# Side-chain edits in a nanobody directed at an NTF2 fold immunity protein

The target was an NTF2 fold immunity protein from Bacteroidota.

Target sequence: MSKKETLVNPNPEIDGYISNAETAIKIAEAVWLPIYGEGIYNKKPFKAELKDSIWVVEGTVSPDKLGGAPYLRIQKKDGKILEVTHFQ

Starting nanobody, numbered sequentially along the chain: QVQLQESGGGLVQPGGSLRLSCAASGSISNVFLSGWYRQTPGNQRELVATIMALGSTNYADSLKGRFTISRENAENTVYLQMNSLKPEDTAIYYCKYVAVRGVGNQYHYWGQGTQVTVSS

Folding the sequences together gives this model.
């Protein structure tokens, strides 16, 4: 006899696996950290906004003269990484 | 070929205000940072303000809250509101856009500059 599991997000295949800003930020941190190192945590807070089914995630620009912060675009549906950069 | 064009510069008295605008002549995909820099003769360009795609801003400390950077995403236009202008704000103001493709492929675009002169 089979059971259907109970899902907090019942339709991830339709609504997208990256369902909220907090999830997008966690993925961005995991991608940035091995590329740019722990210095990314000097650029908090991290923010995410959904634009046309793509999460845009960025850090906060430092007050020093270097300017810029880490940046990432990731598809909501399946987590495909579209762009990654850090201004500095 | 995309070109940035500043507008809104000119002559203003001390204490006055100006609003600078920067518009691109074509489409630039994935602009993640925009900003304003200024330059006086014999000196390097200095940062005035930057804004990232989600609105995070940074300002040179010397401006003390007199300048505000903003952006209108629908028209891909960046603005600099300059209040309480002083003679030392006299400079050529340049806008800058930075776009990205893939991993770390940054494209830097500079405007031609607009003169701001603050004088009695």
């Amino acid at each position: 006899m089979s059971k259907k599991e109970t899902l907090v997000n019942p339709n991830p295949e339709i609504d997208g696996y990256i369902s909220n800003a907090e999830t997008a930020i966690k993925i961005a941190e995991a991608v940035w950290l091995p590329i740019y190192g722990e210095g990314i945590y000097n650029k908090k807070p991290f923010k995410a906004e959904l634009k046309d089914s793509i999460w845009v995630v960025e850090g906060t620009v430092s007050p020093d003269k270097l300017g810029g912060a880490p940046y990432l675009r990731i598809q909501k549906k399946d987590g495909k990484i579209l762009e990654v950069t850090h201004f500095q | 070929q995309v070109q940035l064009q500043e507008s809104g510069g000119g002559l203003v008295q001390p204490g006055g205000s100006l609003r600078l605008s920067c518009a691109a002549s074509g489409s630039i995909s994935n602009v993640f940072l925009s900003g304003w820099y200024r330059q006086t003769p014999g000196n390097q360009r200095e940062l005035v303000a930057t804004i990232m795609a989600l609105g995070s801003t940074n300002y040179a400390d010397s401006l003390k809250g007199r300048f505000t950077i903003s952006r209108e995403n629908a028209e891909n236009t960046v603005y600099l509101q300059m209040n309480s202008l002083k003679p030392e704000d006299t400079a050529i103001y340049y806008c800058k856009y930075v776009a990205v493709r893939g991993v770390g492929n940054q494209y830097h675009y500079w405007g031609q500059g607009t003169q701001v002169t603050v004088s009695s």

All structures and outcomes described here were computed from models of the interface; none was measured.

## Thr57→Gln

After Thr57→Gln, the nanobody was predicted to hold the target about as tightly as the incumbent, at this point the starting design. Both threonine and glutamine at this CDR2 position merely grazed the target's Val61, so the longer side chain added little. The edit was not kept.

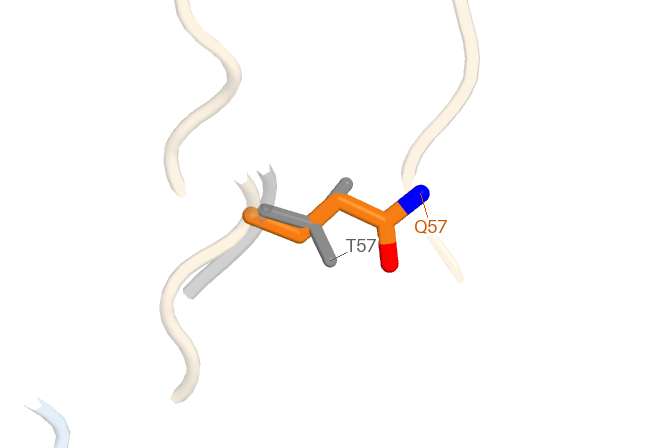
Thr57→Gln, with the old side chain gray and the new one orange; no target residue, blue in these close-ups, lies near enough to be drawn. Throughout, dashed lines are the polar contacts of just the one model drawn; the text follows the consensus of the predictions, so the two can differ.

## Ser56→Gly

Ser56→Gly amounted to a neutral change in predicted binding and was set aside. This CDR2 serine had hydrogen-bonded to the backbone of the target's Val61, whereas glycine only brushed the target's Lys47 and Glu58. The bond therefore appeared dispensable.

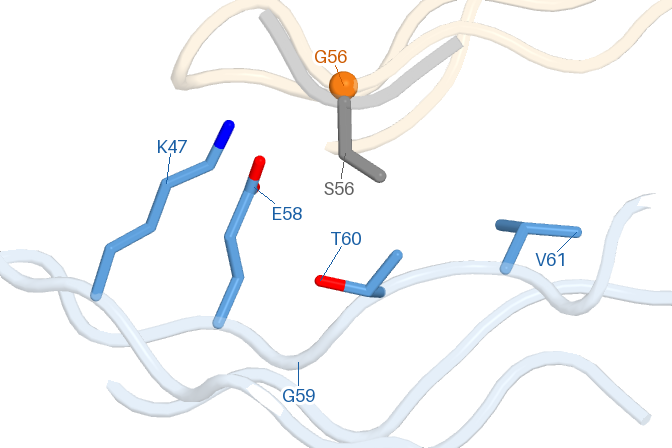
Ser56→Gly with target residues Lys47, Glu58 and Val61.

## Leu54→Asn and Asn58→Asp

For Leu54→Asn with Asn58→Asp, the predicted consequence was a large loss in complex formation. In the incumbent's CDR2, Leu54 packed against the target's Lys47, Ala48, Glu49, Val56 and Glu58, its backbone hydrogen-bonding to Lys47 and Glu58, while the binder's Asn58 rested on the target's Val61. The variant could not be placed reliably on the target, and the effects of its edits could not be separated.

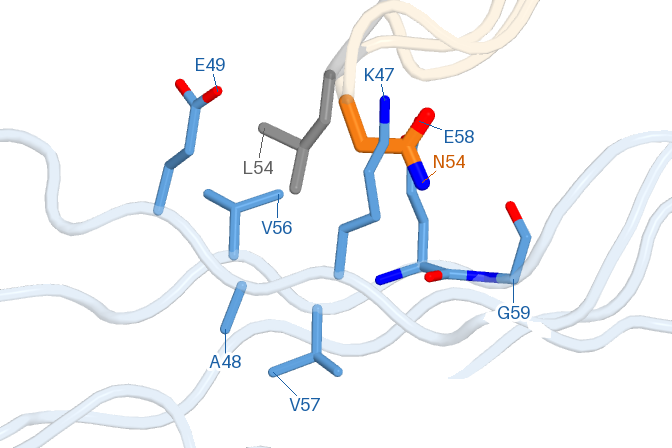
Leu54→Asn, laid onto the earlier design's pose, with target residues Lys47, Glu49, Val56 and Glu58.

## Leu54→Asp

Leu54→Asp was expected to weaken the complex severely. Again no dependable binding arrangement emerged. Aspartate probably sacrificed leucine's nonpolar packing while bringing a negative charge close to the target's Glu49 and Glu58.

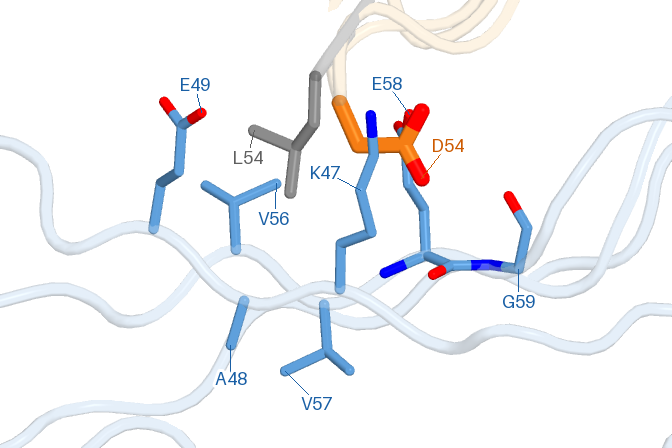
Leu54→Asp, laid onto the earlier design's pose, with target residues Lys47, Glu49, Val56 and Glu58.

## Leu54→Val and Val100→Asn

The variant carrying Leu54→Val and Val100→Asn was predicted to bind far less strongly than the incumbent. Its placement was too uncertain to assign contacts. Valine has a shorter reach than leucine, and asparagine put a polar group where CDR3's Val100 had packed against the target's Tyr71, Glu83 and Thr85. Either edit could have been responsible.

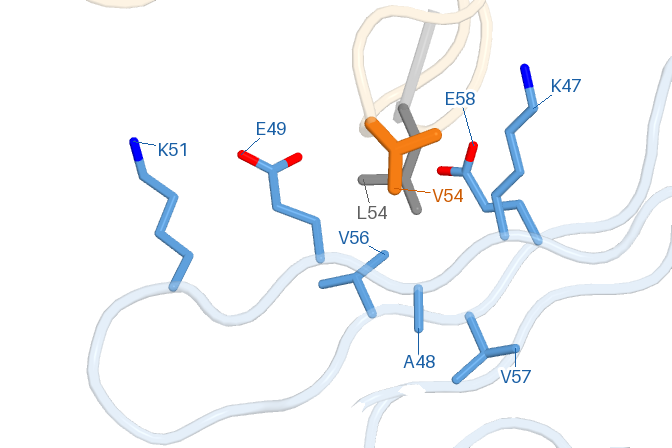
Leu54→Val with target residues Lys47, Glu49, Val56 and Glu58.

## Gly55→Ser

With Gly55→Ser in place, the incumbent was matched as a predicted binder, and so remained. This CDR2 glycine had lain at the fringe of the target's Lys47 and Glu58, and serine only skimmed Glu58. There was evidently room for a small side chain, but little for it to do.

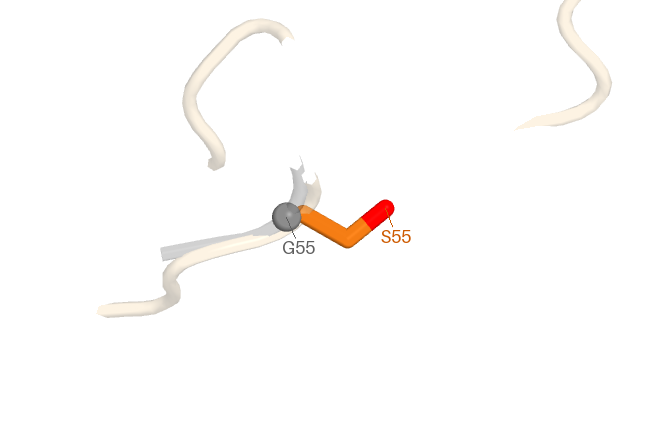
Gly55→Ser, with no target residue near enough to be drawn.

## Asn58→Tyr

After Asn58→Tyr, the nanobody was predicted to grip the target more tightly than the incumbent did. Asparagine had packed only against the target's Val61, whereas tyrosine also reached Ser62, Pro63 and Gly67 in the same loop. A broad ring plausibly suited this run of small and nonpolar residues. This design became the incumbent.

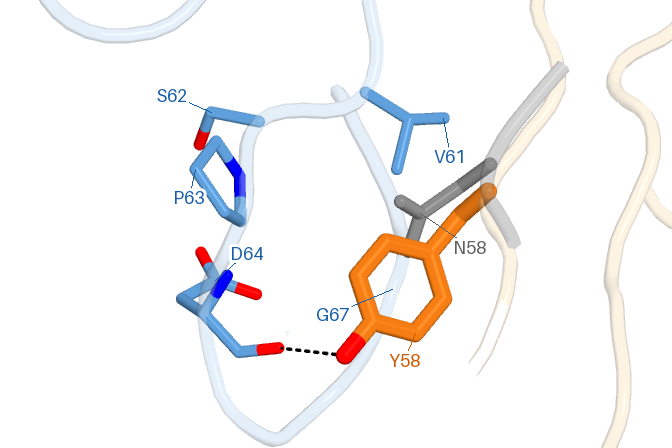
Asn58→Tyr with target residues Val61, Ser62, Pro63 and Gly67.

## Tyr58→Leu and Arg101→Leu

Tyr58→Leu with Arg101→Leu was a setback for predicted binding. Leu58 touched the same target loop residues as tyrosine, position 101 in CDR3 stayed marginal to the target's Glu83, and the binder's Met52 gained packing on the target's Val61. These contacts did not explain the decline, though losing the ring or a positive charge near Glu83 might have mattered.

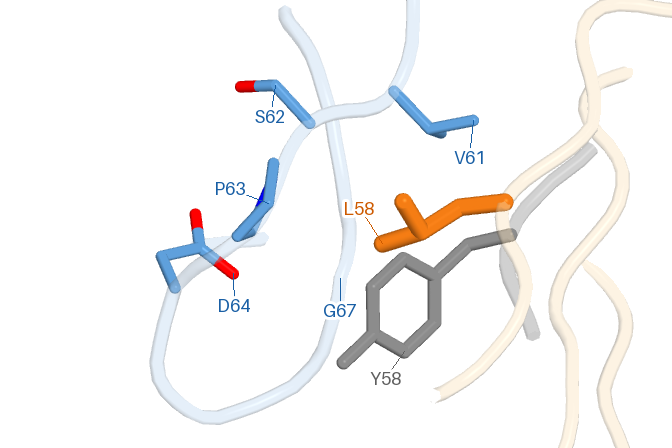
Tyr58→Leu with target residues Val61, Ser62, Pro63 and Gly67.

## Ala53→Val and Val103→Asp

Together, Ala53→Val and Val103→Asp made no appreciable difference to predicted complex formation and were not retained. In CDR2, Val53 kept alanine's backbone hydrogen bond to the target's Glu58 and added packing on its Val56 and Tyr71, while the binder's Met52 gained contact with Val61 and Tyr71. In CDR3, Asp103 lost valine's packing on the target's Val84, and the binder's Gly102 and Gly104 lost their backbone bonds to that residue. Gains and losses may have cancelled, or each may have been small.

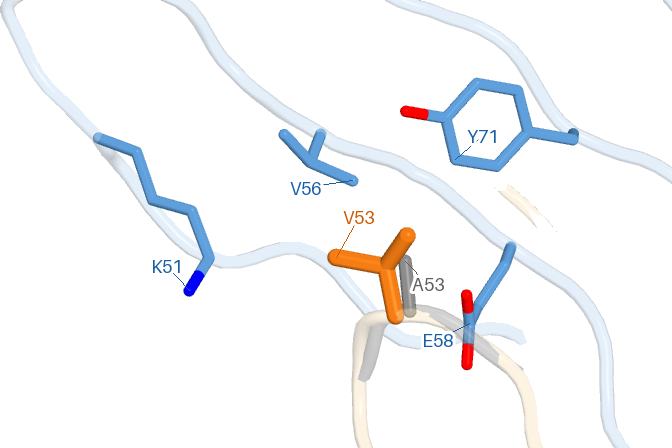
Ala53→Val with target residues Val56, Glu58 and Tyr71.

## Tyr58→Phe and Val103→Arg

Tyr58→Phe with Val103→Arg was expected to weaken the complex. Phenylalanine preserved tyrosine's contacts with the target loop, and the binder's Met52 gained packing on the target's Val61, but Arg103 scarcely reached the target's Val84. That lost packing and the missing tyrosine hydroxyl were both possible causes; neither edit was tested alone.

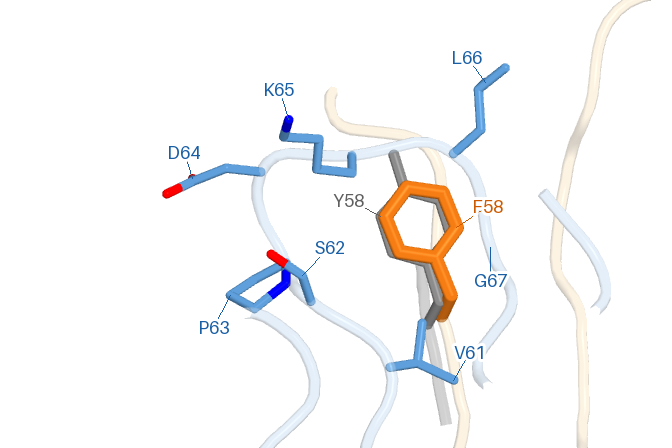
Tyr58→Phe with target residues Val61, Ser62, Pro63 and Gly67.

## Phe32→Tyr and Leu54→Tyr

The variant with Phe32→Tyr and Leu54→Tyr bound far less strongly than the incumbent in the prediction. In CDR1, Tyr32 still packed on the target's Tyr71 and Thr85, but exchanged packing on Phe87 for hydrogen bonds to the backbone of His86 and Phe87. Tyr54 retained the target's Glu49, Val56 and Glu58 but lost Lys47 and Ala48, suggesting that the ring fitted leucine's site poorly. The edit at position 32 may also have contributed.

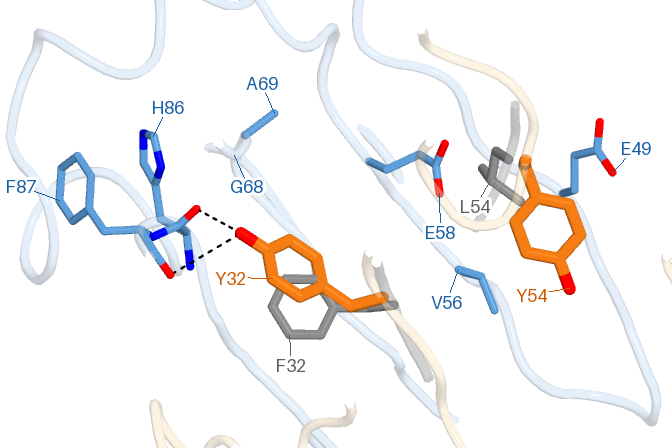
Leu54→Tyr and Phe32→Tyr with target residues Glu49, Val56, Glu58, His86 and Phe87.

## Gly102→Ile and His108→Asn

With Gly102→Ile and His108→Asn, both in CDR3, the incumbent remained by far the better predicted binder. Ile102 lost glycine's backbone hydrogen bond to the target's Val84, and Asn108 lost histidine's faint contact with the target's Phe87. The binder's Val100 and Val103 also came away from the target's Tyr71 and Val84, respectively, and its Ser56 no longer bonded to Val61. A branched residue in place of glycine may have distorted the loop, although the edits were not separated.

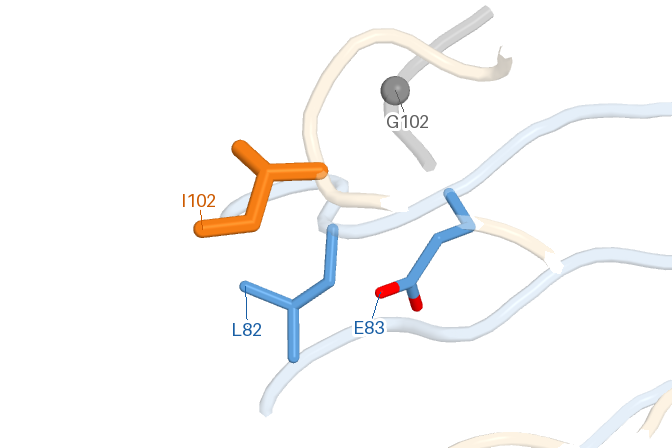
Gly102→Ile with target residues Leu82 and Glu83.

## Leu54→Trp

After Leu54→Trp, the nanobody was predicted to hold the target far more loosely than the incumbent did. The model gave no trustworthy arrangement of the complex. Tryptophan was probably too bulky for the site around the target's Val56, implying that hydrophobicity without leucine's shape was insufficient.

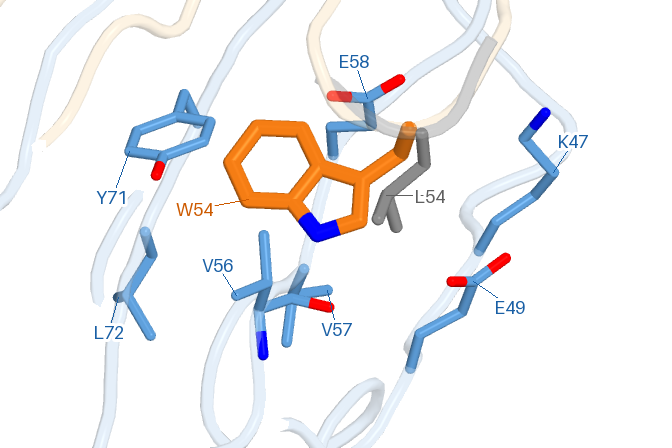
Leu54→Trp, laid onto the earlier design's pose, with target residues Lys47, Glu49, Val56 and Glu58.

## Thr57→Ser and Gly102→Ser

Thr57→Ser with Gly102→Ser was a major setback for predicted binding. Position 57 still only grazed the target's Val61. Ser102 lost glycine's backbone bond to the target's Val84 and made only glancing contact with Leu82, Glu83 and Val84. As with isoleucine, the loop may have needed glycine's flexibility or lack of a side chain, but the accompanying edit left this unproven.

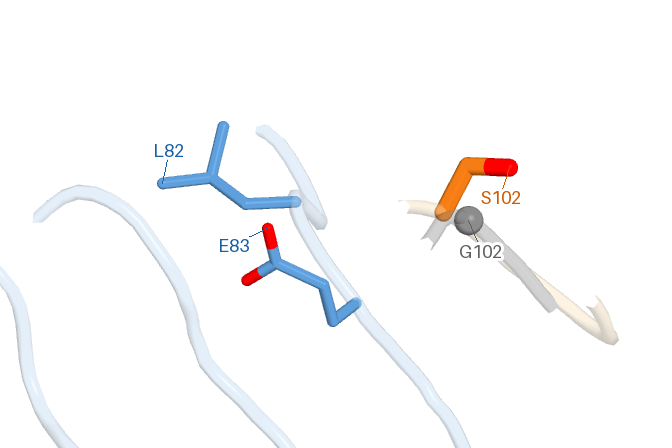
Gly102→Ser with target residues Leu82 and Glu83.

## Leu54→Glu

The predicted consequence of Leu54→Glu was a large loss in complex formation. No reliable placement was found. Although longer than aspartate, glutamate likewise lacked leucine's nonpolar tip and would have set a carboxylate near the target's Glu49 and Glu58.

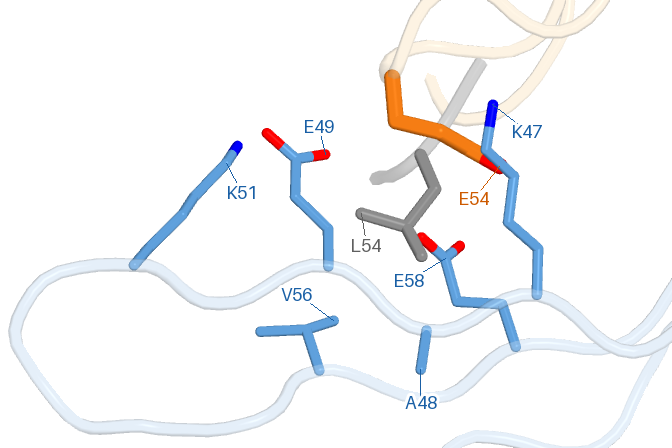
Leu54→Glu with target residues Lys47, Glu49, Val56 and Glu58.

## Thr57→Gln and Gly104→Asp

Thr57→Gln with Gly104→Asp was expected to strengthen the complex. Asp104 in CDR3 preserved glycine's backbone bond to the target's Val84 and added packing and hydrogen bonds with its Tyr36 and Thr85, whose hydroxyl groups are natural partners for a carboxylate. Gln57 stayed peripheral to the target's Val61 and had been neutral alone in the starting design, so aspartate was the likelier source of the gain. Both edits passed into the new incumbent.

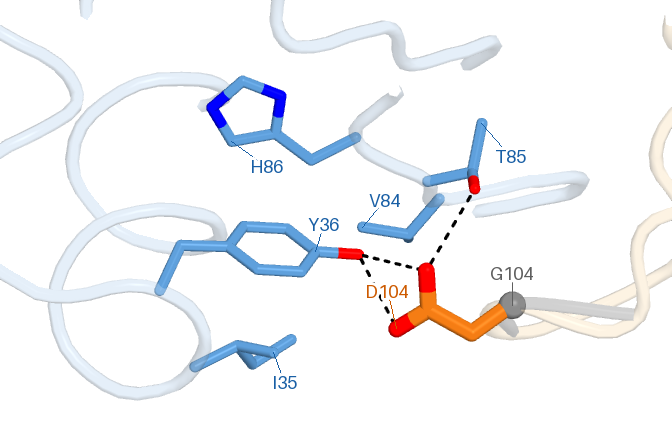
Gly104→Asp with target residues Tyr36, Val84 and Thr85.

## Tyr59→Val and Val103→Tyr

The variant carrying Tyr59→Val and Val103→Tyr was predicted to bind more strongly than the incumbent, and replaced it. Val103 had by now only brushed the target's Val84, whereas tyrosine reached the nonpolar Ile35 in a target helix. Position 59 in CDR2 made no lasting contact before or after, but the binder's Met52 gained packing on the target's Gly68 and Tyr71. Either the new ring contact or an indirect adjustment of CDR2 could have helped.

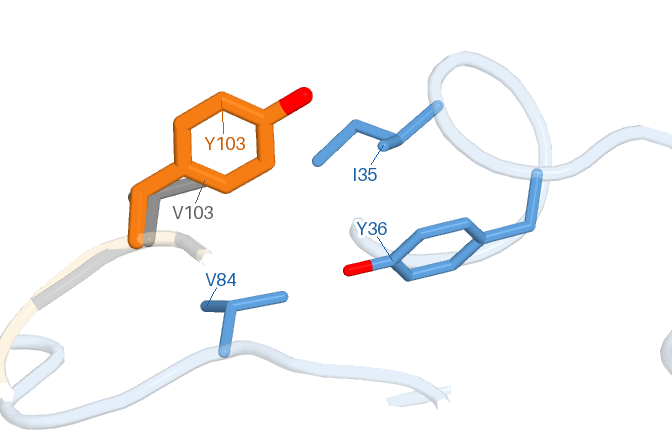
Val103→Tyr with target residues Ile35, Tyr36 and Val84.

## Ala53→Val

With Ala53→Val alone, the incumbent was matched in predicted binding and stayed in place. Valine again kept the backbone bond to the target's Glu58 and added packing on its Val56 and Tyr71, but the binder's Met52 lost contact with the target's Gly68. The added contacts brought no net benefit.

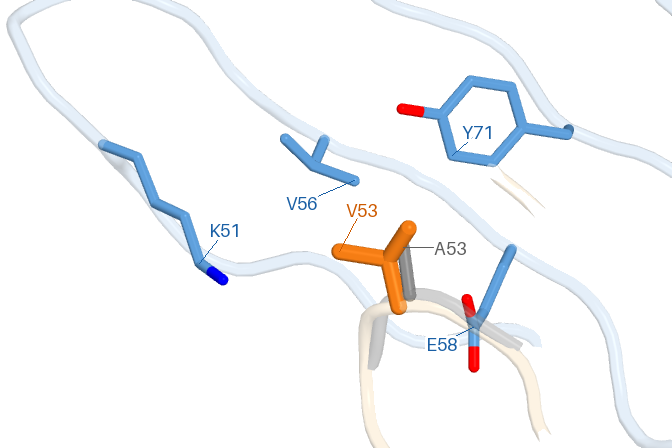
Ala53→Val with target residues Val56, Glu58 and Tyr71.

## The final design and the target's preferences

The best design carried Thr57→Gln, Asn58→Tyr, Tyr59→Val, Val103→Tyr and Gly104→Asp. It was predicted to bind far better than the starting nanobody, and its interface was modelled with confidence.

Final sequence: QVQLQESGGGLVQPGGSLRLSCAASGSISNVFLSGWYRQTPGNQRELVATIMALGSQYVADSLKGRFTISRENAENTVYLQMNSLKPEDTAIYYCKYVAVRGYDNQYHYWGQGTQVTVSS

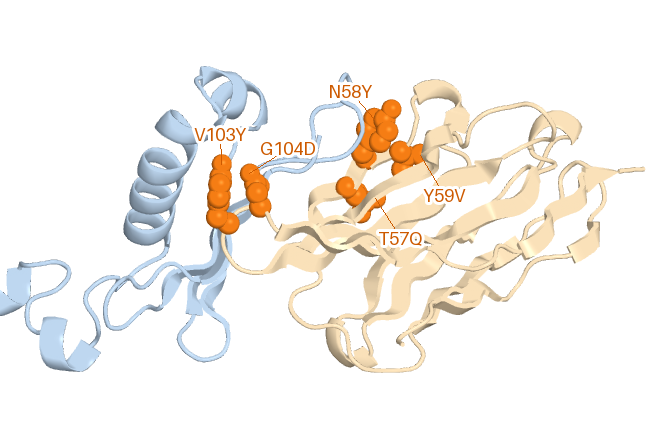
The final complex, with the target pale blue, the binder pale orange and the side chains that differ from the start as orange spheres.

In CDR2, the predictions favored leucine at position 54, against the target's strand residues around Val56, and tyrosine at 58, against its Val61 and Gly67. In CDR3, they favored glycine at 102, paired with the backbone of the target's Val84; aspartate at 104, bonded to its Tyr36 and Thr85; and, less certainly, tyrosine at 103, on its Ile35.

Several unchanged binder residues completed the modelled interface, though none was tested alone. Phe32, Leu33, Met52, Val98 and Val100 supplied nonpolar packing across the surface bearing the target's Tyr71, Thr85 and Phe87. The binder's Asn30 hydrogen-bonded to the target's Arg73 and Glu83, and its Gln106 to Thr85 and His86.

The edits tried at binder positions 53 and 55 to 57 offered little on their own. The predictions argued most firmly against replacing the binder's Leu54, particularly with an acidic or bulky aromatic residue, and, on the evidence of paired edits, against adding a side chain at Gly102.